# Supplementary Note: Sequential Substitutions in a Minibinder Against a 2-Oxoacid:Acceptor Oxidoreductase Gamma Subunit

The target is the gamma subunit of a 2-oxoacid:acceptor oxidoreductase of the pyruvate/2-ketoisovalerate family; the sequence shown may be one domain of it. The binder is a 74-residue minibinder.

Target sequence: MNIEIICSGFGGQGVLTTGMLMAYAFHRSGKNITWYPSYGSEMRGGTANCMVKASDSEIASPYVKNIDILVTLNEPAITKFEGQIKCGGHLFVNASLVPDDREYREDINVTKVDTEALAAEVNNPKGANIAMIGAMLKKTHILSFDAYNDAMTKYFSDKGKSAFTAKNTAALKAGYDFV

Starting binder sequence: NYENMSLEELEKEFKKLIKEFKKLSKNDDDETEEKIDEILYKMYKVQEQVAKNFGFKYLLKLSKEFFKYIFDVI

Predicted starting complex, target first:
Amino acid sequence: MNIEIICSGFGGQGVLTTGMLMAYAFHRSGKNITWYPSYGSEMRGGTANCMVKASDSEIASPYVKNIDILVTLNEPAITKFEGQIKCGGHLFVNASLVPDDREYREDINVTKVDTEALAAEVNNPKGANIAMIGAMLKKTHILSFDAYNDAMTKYFSDKGKSAFTAKNTAALKAGYDFV
Amino acid sequence: NYENMSLEELEKEFKKLIKEFKKLSKNDDDETEEKIDEILYKMYKVQEQVAKNFGFKYLLKLSKEFFKYIFDVI
Repeated sequence: MNIEIICSGFGGQGVLTTGMLMAYAFHRSGKNITWYPSYGSEMRGGTANCMVKASDSEIASPYVKNIDILVTLNEPAITKFEGQIKCGGHLFVNASLVPDDREYREDINVTKVDTEALAAEVNNPKGANIAMIGAMLKKTHILSFDAYNDAMTKYFSDKGKSAFTAKNTAALKAGYDFV
Repeated sequence: NYENMSLEELEKEFKKLIKEFKKLSKNDDDETEEKIDEILYKMYKVQEQVAKNFGFKYLLKLSKEFFKYIFDVI
């Protein structure tokens, strides 16, 4: 395995934490990982990004140049990074914030997810990012649903947030089953 | 300001930010989420300054330390 991921959106949308959970899930599956944040020109008015690598080999750089999977939470993130997606790579679009008539590269796999609608369906309004990851797991198979869910459950349990386990799993499943 | 800090001072600042992140990540309100983003931004600035002044390998060292402390990896 050698996978390069960018998660990107507005500052304050949980982009960086979402990437941390992915890195943790890969680490628990026995992969070498890097996680590295990067910001646009402004912390809150610009793009917040994280770069996640997972590999069976040692990782020499945390910077992602050629993207296997781009997870985006807003339109500016797509404009910034779409060109860096490999041919046959994946783009996940937050349909809650990106117009349905936006055009994309024809050589990539585009998955549109209304993350806010899915989070609302399971009464987990803070679970939009989790639903997006559920869809990503289904489409890419980079980790099984159970492997990611177990890592997510442990992360929240270790932070004293075990009460969110059922809602987090429901959000992940909503995204996974949507696609 | 990070520009004038030694490597040791930047490493100490980064560890302080890790501890603040870990403490705040146990809460669940909107003010806590905003504070978490501010801490992550500061960590980014420390890492970029370390790479600029002392070299890329030290940025990677700080990244590994962050992961170790946040996820309690042995």

All structures here are computed models, and every binding outcome is inferred from those models and their interfaces; nothing has been measured.

The binder presents three helices to the target. Its third helix lies over a largely nonpolar surface formed by target residues Met20, Ala23, Tyr24 and His27 on a helix and Ile33 and Trp35 on a strand. Its second helix faces the rest of that strand, Tyr36 to Tyr39, with Met43 nearby. The target loop Ala60 to Tyr63 borders both helices. Lysines at 126, 159 and 161 give the edge of the site a positive character. In each round, substitutions are made in the best design so far, called the parent.

## Round 1: Leu59→Tyr and Phe71→Trp

Both positions are on the binder's third helix. Leu59 rests against target Tyr36 and Pro62, while Phe71 sits among Met20, Tyr24 and Tyr155. Should Leu59→Tyr and Phe71→Trp be adopted, the target is predicted to be held more weakly, so the parent is unchanged. Tyr59 keeps its neighbors and adds a side-chain hydrogen bond to the backbone of Trp35. Trp71 keeps Tyr24 and gains His27 but loses Met20 and Tyr155. The larger ring may fit this pocket less well, though the pair cannot be separated.

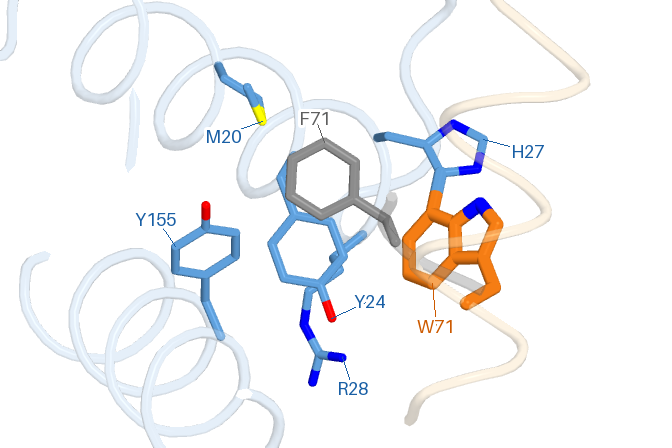
Close-up of Phe71→Trp, with the old side chain gray, the new one orange, and target residues Met20, Tyr24, His27, Arg28 and Tyr155 blue. Throughout, dashed lines are the polar contacts of just the one model drawn; only those that persist from model to model count as bonds in the text.

## Round 2: Ser63→Thr and Ile70→Leu

Ser63, on the third helix, uses its side chain to hydrogen-bond the backbone of target Trp35. Ile70, further along, makes only slight contact with Tyr155 and Lys159. It is the Ser63→Thr, Ile70→Leu variant whose binding is assessed here, and that binding is predicted to be on par with that of the parent, which stays in place. Thr63 loses the hydrogen bond and only grazes Trp35 and Tyr36; Leu70 just reaches Lys159. Phe71 also loses Met20. The contacts do not explain why these losses carry no predicted cost.

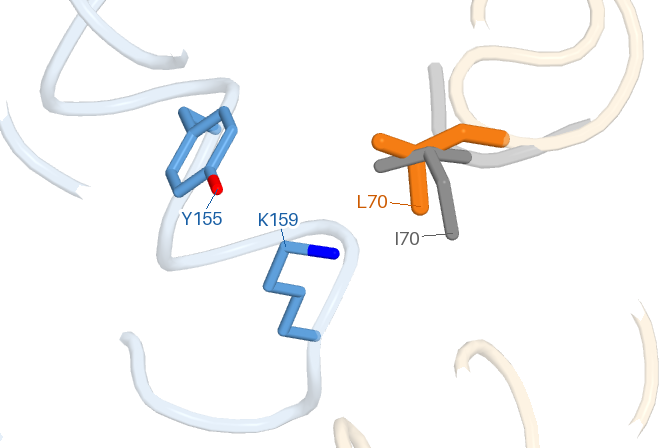
Close-up of Ile70→Leu beside target residues Tyr155 and Lys159.

## Round 3: Ser63→Ile and Ile70→Glu

The same two positions change again, from the same parent: Ser63 with its hydrogen bond to the Trp35 backbone, and Ile70 at the margin of Tyr155 and Lys159. Here is my read on Ser63→Ile with Ile70→Glu: probably a gain in affinity, by prediction, and the pair becomes the new parent. Ile63 gives up the hydrogen bond and lies against Tyr36 and Pro62. Glu70 hydrogen-bonds and packs with Tyr155 and forms a salt bridge with Lys159. Ser25 gains a hydrogen bond to Lys159, and Leu59 reaches Tyr63. The opposite charges of Glu70 and Lys159 plausibly help, but the two substitutions share the credit.

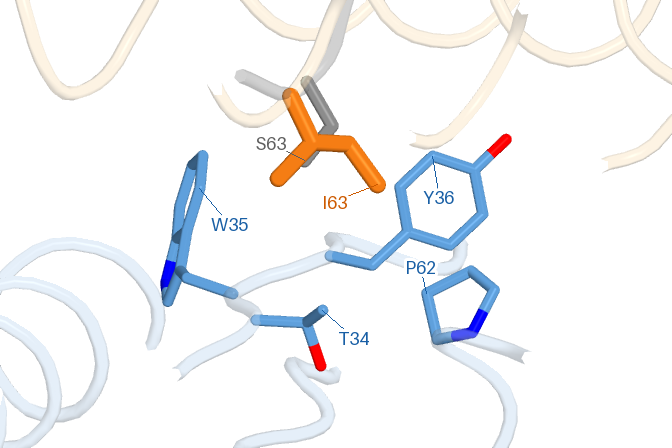
Close-up of Ser63→Ile beside target residues Thr34, Trp35, Tyr36 and Pro62.

## Round 4: Glu48→Lys and Phe56→Asp

Glu48, on the second helix, hydrogen-bonds target Tyr36 and Tyr63 and also lies against Tyr36. Phe56, on the third helix, covers Ser61 and Tyr63. Should Glu48→Lys and Phe56→Asp be adopted, the target is predicted to be held equally tightly, and the parent is retained. Lys48 keeps only a slight touch on Tyr36. Asp56 stays against Tyr63 and adds a hydrogen bond to it. Elsewhere, Glu38 loses Met43 and the Tyr41 backbone loses its hydrogen bond to Tyr39. The new polar contact at Tyr63 may offset some of what is lost.

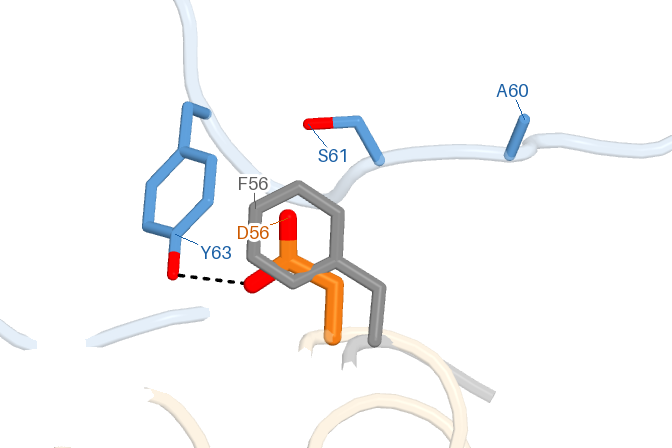
Close-up of Phe56→Asp beside target residues Ala60, Ser61 and Tyr63.

## Round 5: Glu34→Lys and Asp72→Tyr

Glu34, on the second helix, has a slight contact with target Arg44 in this parent. Asp72, in the loop after the third helix, has no lasting target contact. It is the Glu34→Lys, Asp72→Tyr variant whose binding is assessed here, and that binding is predicted to be on par with that of the parent, which remains. Neither new side chain settles against the target. The Tyr44 side chain gains a hydrogen bond to the Tyr39 backbone, while Glu38 loses Met43 and the Tyr41 backbone loses Tyr39. Both positions seem peripheral, which would fit the small effect.

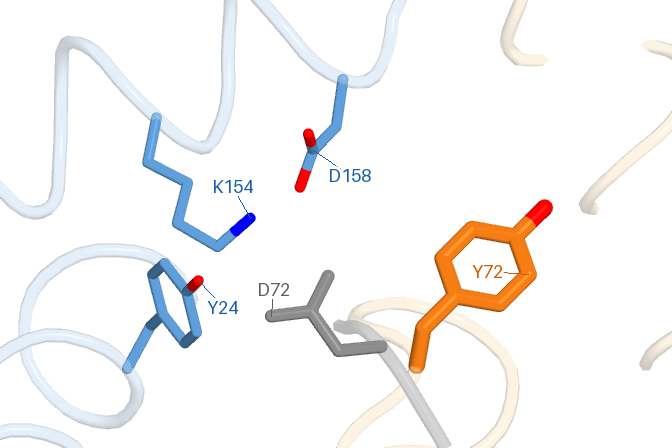
Close-up of Asp72→Tyr near target residues Tyr24, Lys154 and Asp158.

## Round 6: Gln47→Asn and Ala51→Glu

Both residues are on the second helix. Gln47 lies against target Tyr36, and Ala51 lightly touches Tyr63. Here is my read on Gln47→Asn with Ala51→Glu: probably a loss in affinity, by prediction, so the parent stands. Asn47 keeps Tyr36, and Glu51 gains both a hydrogen bond and packing with Tyr63. Glu48, however, loses its hydrogen bonds to Tyr36 and Tyr63 and its packing on Tyr36. The gain at 51 thus appears to come at the expense of Glu48, perhaps because two like-charged side chains now compete for one tyrosine.

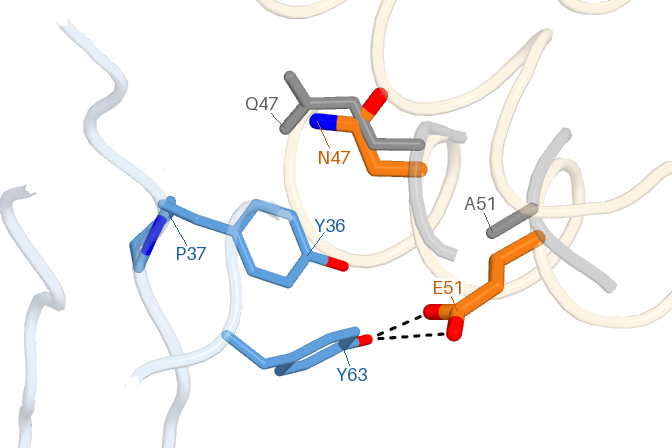
Close-up of Gln47→Asn and Ala51→Glu beside target residues Tyr36, Pro37 and Tyr63.

## Round 7: Leu40→Trp and Gln47→Ile

Leu40, on the second helix, nestles against target Leu16 and Trp35; Gln47 lies against Tyr36. Should Leu40→Trp and Gln47→Ile be adopted, the target is predicted to be held more weakly, and the parent does not change. Trp40 keeps both neighbors and adds Met20, and Ile47 keeps Tyr36. Nearby, the Tyr41 backbone loses its hydrogen bond to Tyr39, and Tyr44 and Glu48 both lose packing on Tyr36. The bulk of tryptophan may disturb its surroundings, but the contribution of Ile47 is not isolated.

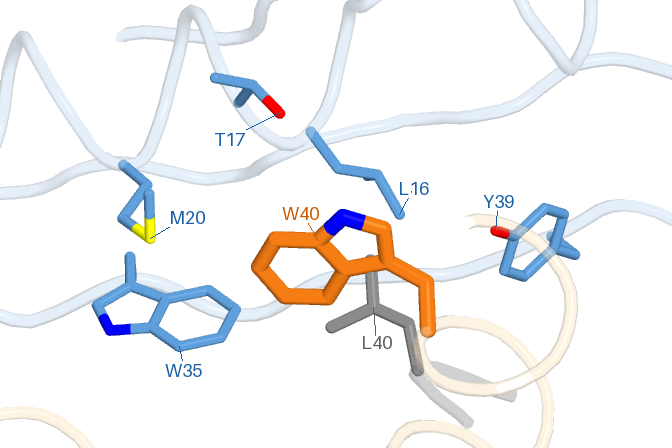
Close-up of Leu40→Trp beside target residues Leu16, Thr17, Met20, Trp35 and Tyr39.

## Round 8: Tyr41→Ile and Leu60→Phe

Tyr41, on the second helix, covers target Tyr39 and Met43, and its backbone hydrogen-bonds Tyr39. Leu60, on the third helix, sits against Ala60. It is the Tyr41→Ile, Leu60→Phe variant whose binding is assessed here, and that binding is predicted to be weaker than that of the parent, which is kept. Ile41 retains only packing on Tyr39. Phe60 spreads over Thr34, Ala60, Ser61 and Pro62. Asp30 takes over from Asp28 the salt bridge to Lys126, while Glu38 loses Met43 and Tyr44 loses Tyr39. Losing the aromatic ring at 41 may outweigh the broader contact at 60.

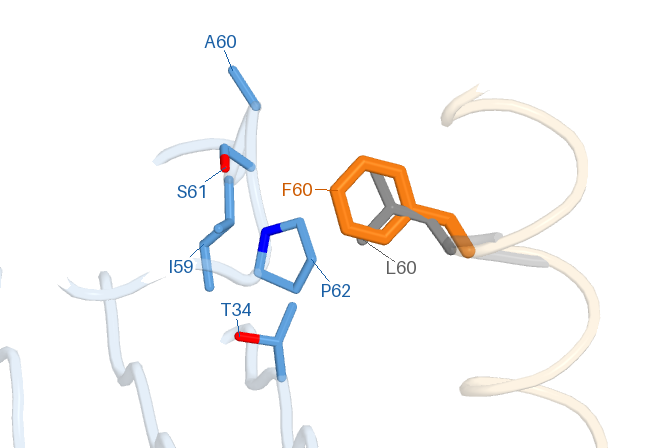
Close-up of Leu60→Phe beside target residues Thr34, Ile59, Ala60, Ser61 and Pro62.

## Round 9: Tyr44→Val and Phe71→Ile

Tyr44, on the second helix, lies along target residues Tyr36, Pro37, Ser38 and Tyr39. Phe71, near the end of the third, contacts Met20, Tyr24 and Tyr155. Here is my read on Tyr44→Val with Phe71→Ile: probably a large loss in affinity, by prediction, and the parent is unchanged. Val44 holds only Pro37 and Tyr39; Ile71 holds Tyr24 and His27. Ser25 loses its hydrogen bond to Lys159, Asp28 its salt bridge to Lys126, and Glu38 its contact with Met43. Replacing two aromatic rings with smaller side chains likely removes contact area, though the share of each is unknown.

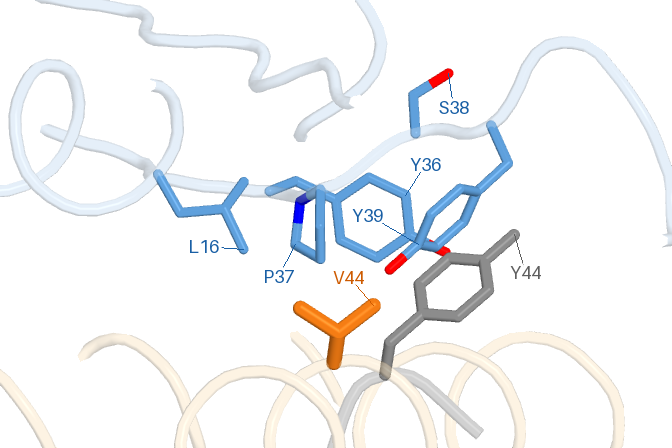
Close-up of Tyr44→Val beside target residues Leu16, Tyr36, Pro37, Ser38 and Tyr39.

## Round 10: Glu38→Ser and Tyr41→Leu

Both positions are on the second helix and meet at target Met43. Glu38 packs there, and so does Tyr41, which also covers Tyr39 and hydrogen-bonds it through its backbone. Should Glu38→Ser and Tyr41→Leu be adopted, the target is predicted to be held more weakly, so the parent stays. Ser38 has no lasting target contact, and Leu41 keeps only packing on Tyr39. Both side chains are smaller, and together they leave Met43 uncovered, a plausible source of the loss.

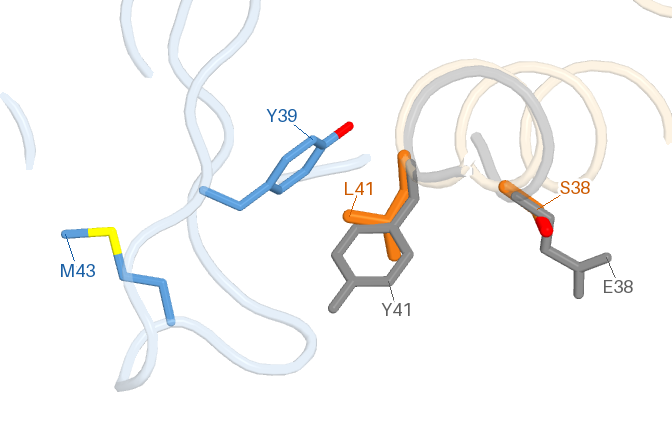
Close-up of Tyr41→Leu and Glu38→Ser beside target residues Tyr39 and Met43.

## Round 11: Gln47→Leu and Val73→Ile

Gln47 lies against target Tyr36 from the second helix. Val73, in the loop near the binder's end, has no lasting contact in this parent. It is the Gln47→Leu, Val73→Ile variant whose binding is assessed here, and that binding is predicted to be stronger than that of the parent, which it replaces. Leu47 covers Pro37 as well as Tyr36, and Ile73 settles against His27. These gains come despite the loss of the Asp28 salt bridge to Lys126, the Glu38 contact with Met43 and the Glu48 hydrogen bond to Tyr36. Added nonpolar contact is the likely reason, shared between the two positions.

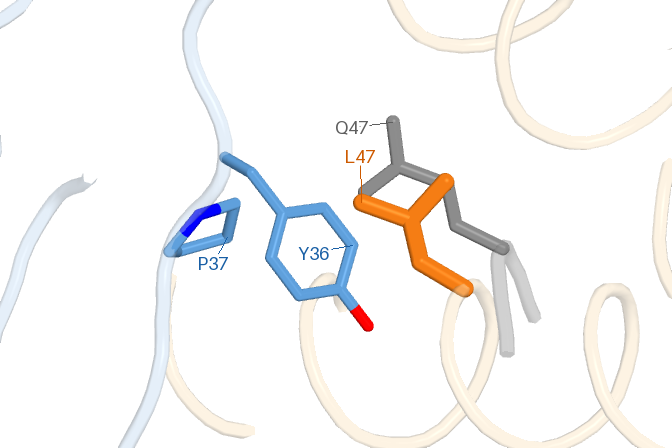
Close-up of Gln47→Leu beside target residues Tyr36 and Pro37.

## Round 12: Phe66→Tyr and Glu70→Asp

Phe66, on the third helix, is buried against target Met20 and Trp35. Glu70 hydrogen-bonds and packs with Tyr155 and forms a salt bridge with Lys159. Here is my read on Phe66→Tyr with Glu70→Asp: probably a large loss in affinity, by prediction, and the parent is retained. Tyr66 keeps both neighbors. Asp70 keeps the salt bridge but loses Tyr155 altogether. Ser25 loses its hydrogen bond to Lys159, and Phe67 and Phe71 both lose Met20, while Glu38 regains Met43 and gains a salt bridge with Arg44. The shorter acid may be unable to serve both target residues, but the effect of Tyr66 cannot be ruled out.

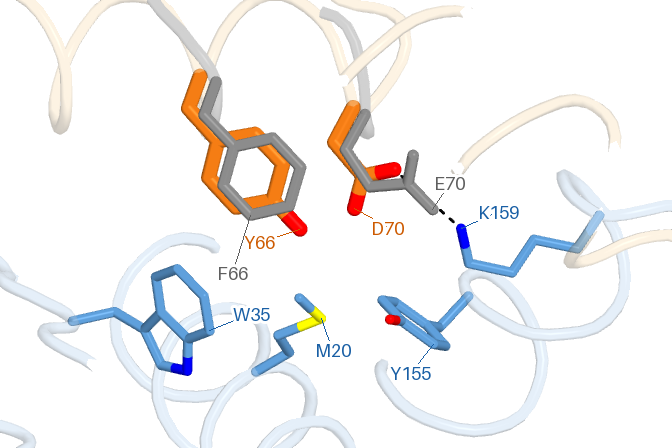
Close-up of Glu70→Asp and Phe66→Tyr beside target residues Met20, Trp35, Tyr155 and Lys159.

## Round 13: Lys22→Ala and Ile63→Met

Lys22, on the first helix, slightly touches target Lys159. Ile63, on the third, now lies against Trp35. Should Lys22→Ala and Ile63→Met be adopted, the target is predicted to be held more weakly, and the parent remains. Ala22 has no lasting contact, and Met63 still covers Trp35. Glu48 gains hydrogen bonds to Tyr36 and Tyr63, while Ser25 loses its packing on Lys159 and Phe67 loses Met20. These changes point both ways and do not clearly account for the result.

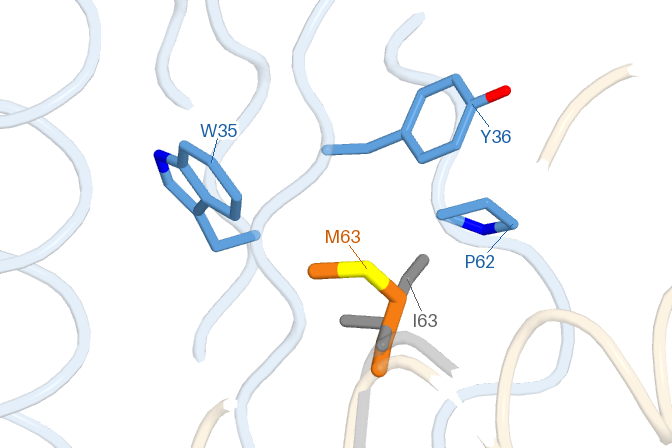
Close-up of Ile63→Met beside target residues Trp35, Tyr36 and Pro62.

## Round 14: Tyr44→Asp and Glu48→Leu

On the second helix, Tyr44 covers target Pro37, Ser38 and Tyr39, and Glu48 lightly touches Tyr36. It is the Tyr44→Asp, Glu48→Leu variant whose binding is assessed here, and that binding is predicted to be weaker than that of the parent, which is kept. Asp44 still meets all three residues and adds a side-chain hydrogen bond to the Tyr39 backbone; Leu48 grazes Tyr36 and Tyr63. The contacts alone would not suggest a loss. Putting a small charged group where an aromatic ring lay is one possible reason.

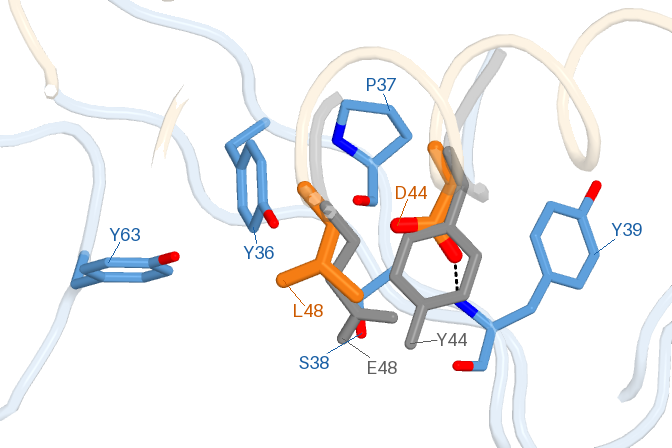
Close-up of Tyr44→Asp and Glu48→Leu beside target residues Tyr36, Pro37, Ser38, Tyr39 and Tyr63.

## Round 15: Glu48→Val and Ile73→Leu

Glu48 again has its slight contact with target Tyr36, and Ile73 rests against His27. Here is my read on Glu48→Val with Ile73→Leu: probably no real difference in predicted affinity, so the parent does not change. Val48 touches Tyr36 as lightly as before, and Leu73 keeps His27. Glu38 regains Met43. Leucine and isoleucine are alike in size and polarity, which fits the neutral result.

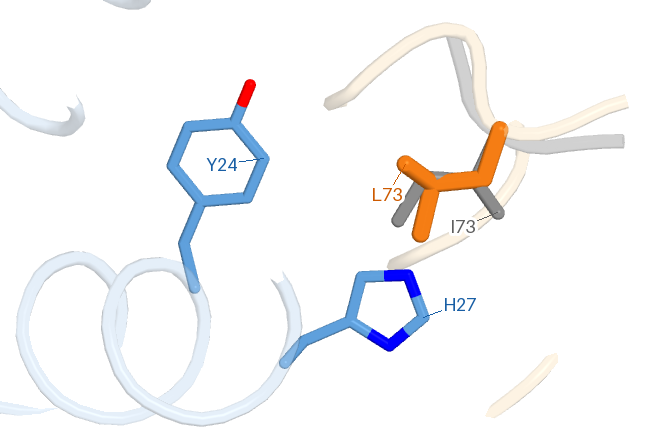
Close-up of Ile73→Leu beside target residues Tyr24 and His27.

## Round 16: Asn27→Ser and Phe56→Glu

Asn27, in the loop after the first helix, hydrogen-bonds target Lys161 through its backbone. Phe56, at the start of the third helix's contact surface, covers Ser61 and Tyr63. Should Asn27→Ser and Phe56→Glu be adopted, the target is predicted to be held more tightly, and the pair enters the parent. Ser27 keeps the backbone hydrogen bond, and Glu56 keeps Tyr63 but not Ser61. Glu48 regains its hydrogen bond to Tyr36, and Leu59 reaches Tyr63. Lys22 now lies near the like-charged Lys159, which should not help. A polar side chain may suit the partly polar loop beside position 56, but the pair is not resolved.

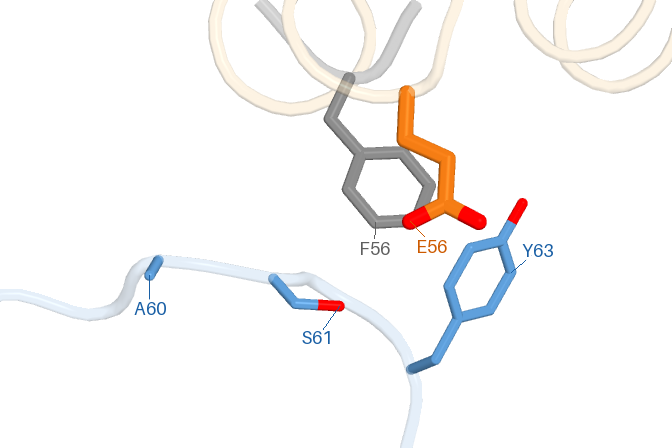
Close-up of Phe56→Glu beside target residues Ala60, Ser61 and Tyr63.

## Round 17: Leu40→Phe and Met43→Phe

Leu40 lies against target Leu16 and Trp35 from the second helix; Met43, on the same helix, has no lasting target contact. It is the Leu40→Phe, Met43→Phe variant whose binding is assessed here, and that binding is predicted to be on par with that of the parent, which stays. Phe40 keeps both neighbors, and Phe43 newly covers Trp35. Glu48 gains a hydrogen bond to Tyr63, but the Glu70 backbone loses one to Lys159. Two like-charge approaches, Lys22 to Lys159 and Asp72 to Asp158, also disappear. The added aromatic contact brings no clear predicted benefit.

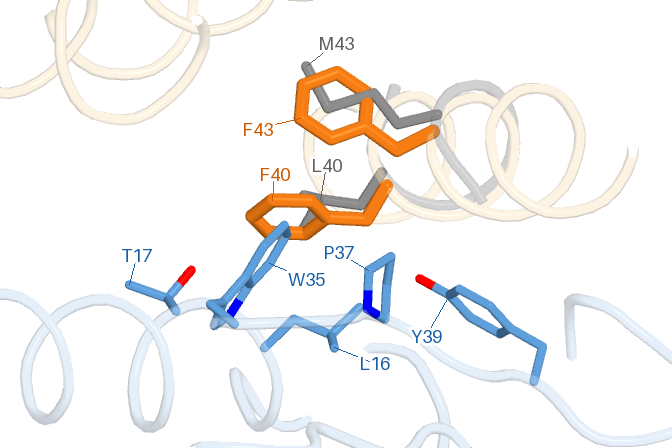
Close-up of Leu40→Phe and Met43→Phe beside target residues Leu16, Thr17, Trp35, Pro37 and Tyr39.

## The final design

The best design overall is the parent set in round 16. It carries Asn27→Ser, Gln47→Leu, Phe56→Glu, Ser63→Ile, Ile70→Glu and Val73→Ile, and its predicted binding is far stronger than that of the starting design.

Final binder sequence: NYENMSLEELEKEFKKLIKEFKKLSKSDDDETEEKIDEILYKMYKVLEQVAKNFGEKYLLKLIKEFFKYEFDII

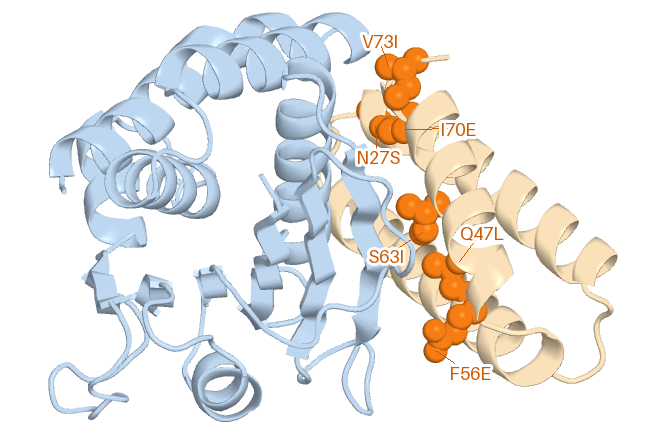
The whole final complex, with the target pale blue, the binder pale orange, and the side chains that differ from the start shown as orange spheres.

## What this target wants from a binder

The predictions favor a nonpolar, largely aromatic third helix against the target's Met20, Tyr24 and Trp35. Phe66, Phe67 and Phe71 carry this contact in the final model. Both replacements of Phe71, tryptophan and isoleucine, fall in weaker pairs, as does Phe66→Tyr, so phenylalanine is the safer choice at 66 and 71; position 67 is untested. At 63, isoleucine belongs to a favorable pair, while methionine belongs to a weaker one. At 73, isoleucine and leucine both cover His27.

On the second helix, the predictions favor tyrosine at 41 and 44, facing Tyr39 and its neighbors. Every smaller replacement there appears in a weaker pair. Leucine suits 47, beside Tyr36 and Pro37, whereas asparagine and isoleucine occur only in weaker pairs. At 40, leucine or phenylalanine is preferable to tryptophan. Position 48 looks tolerant, since lysine and valine leave predicted binding about level, though leucine occurs in a weaker pair.

Charge matters most near Lys159, where glutamate at 70 also engages Tyr155; aspartate there keeps the lysine but not the tyrosine, in a pair with a large predicted loss. Near Tyr63, position 56 accepts an acidic side chain.

What to avoid is shrinking the aromatic residues, shortening Glu70, or adding bulk only to gain contacts. Trp40 and Phe60 both touch more of the target, yet each belongs to a pair predicted to bind more weakly. Because substitutions were always made in pairs, these preferences remain tentative until each is tested alone.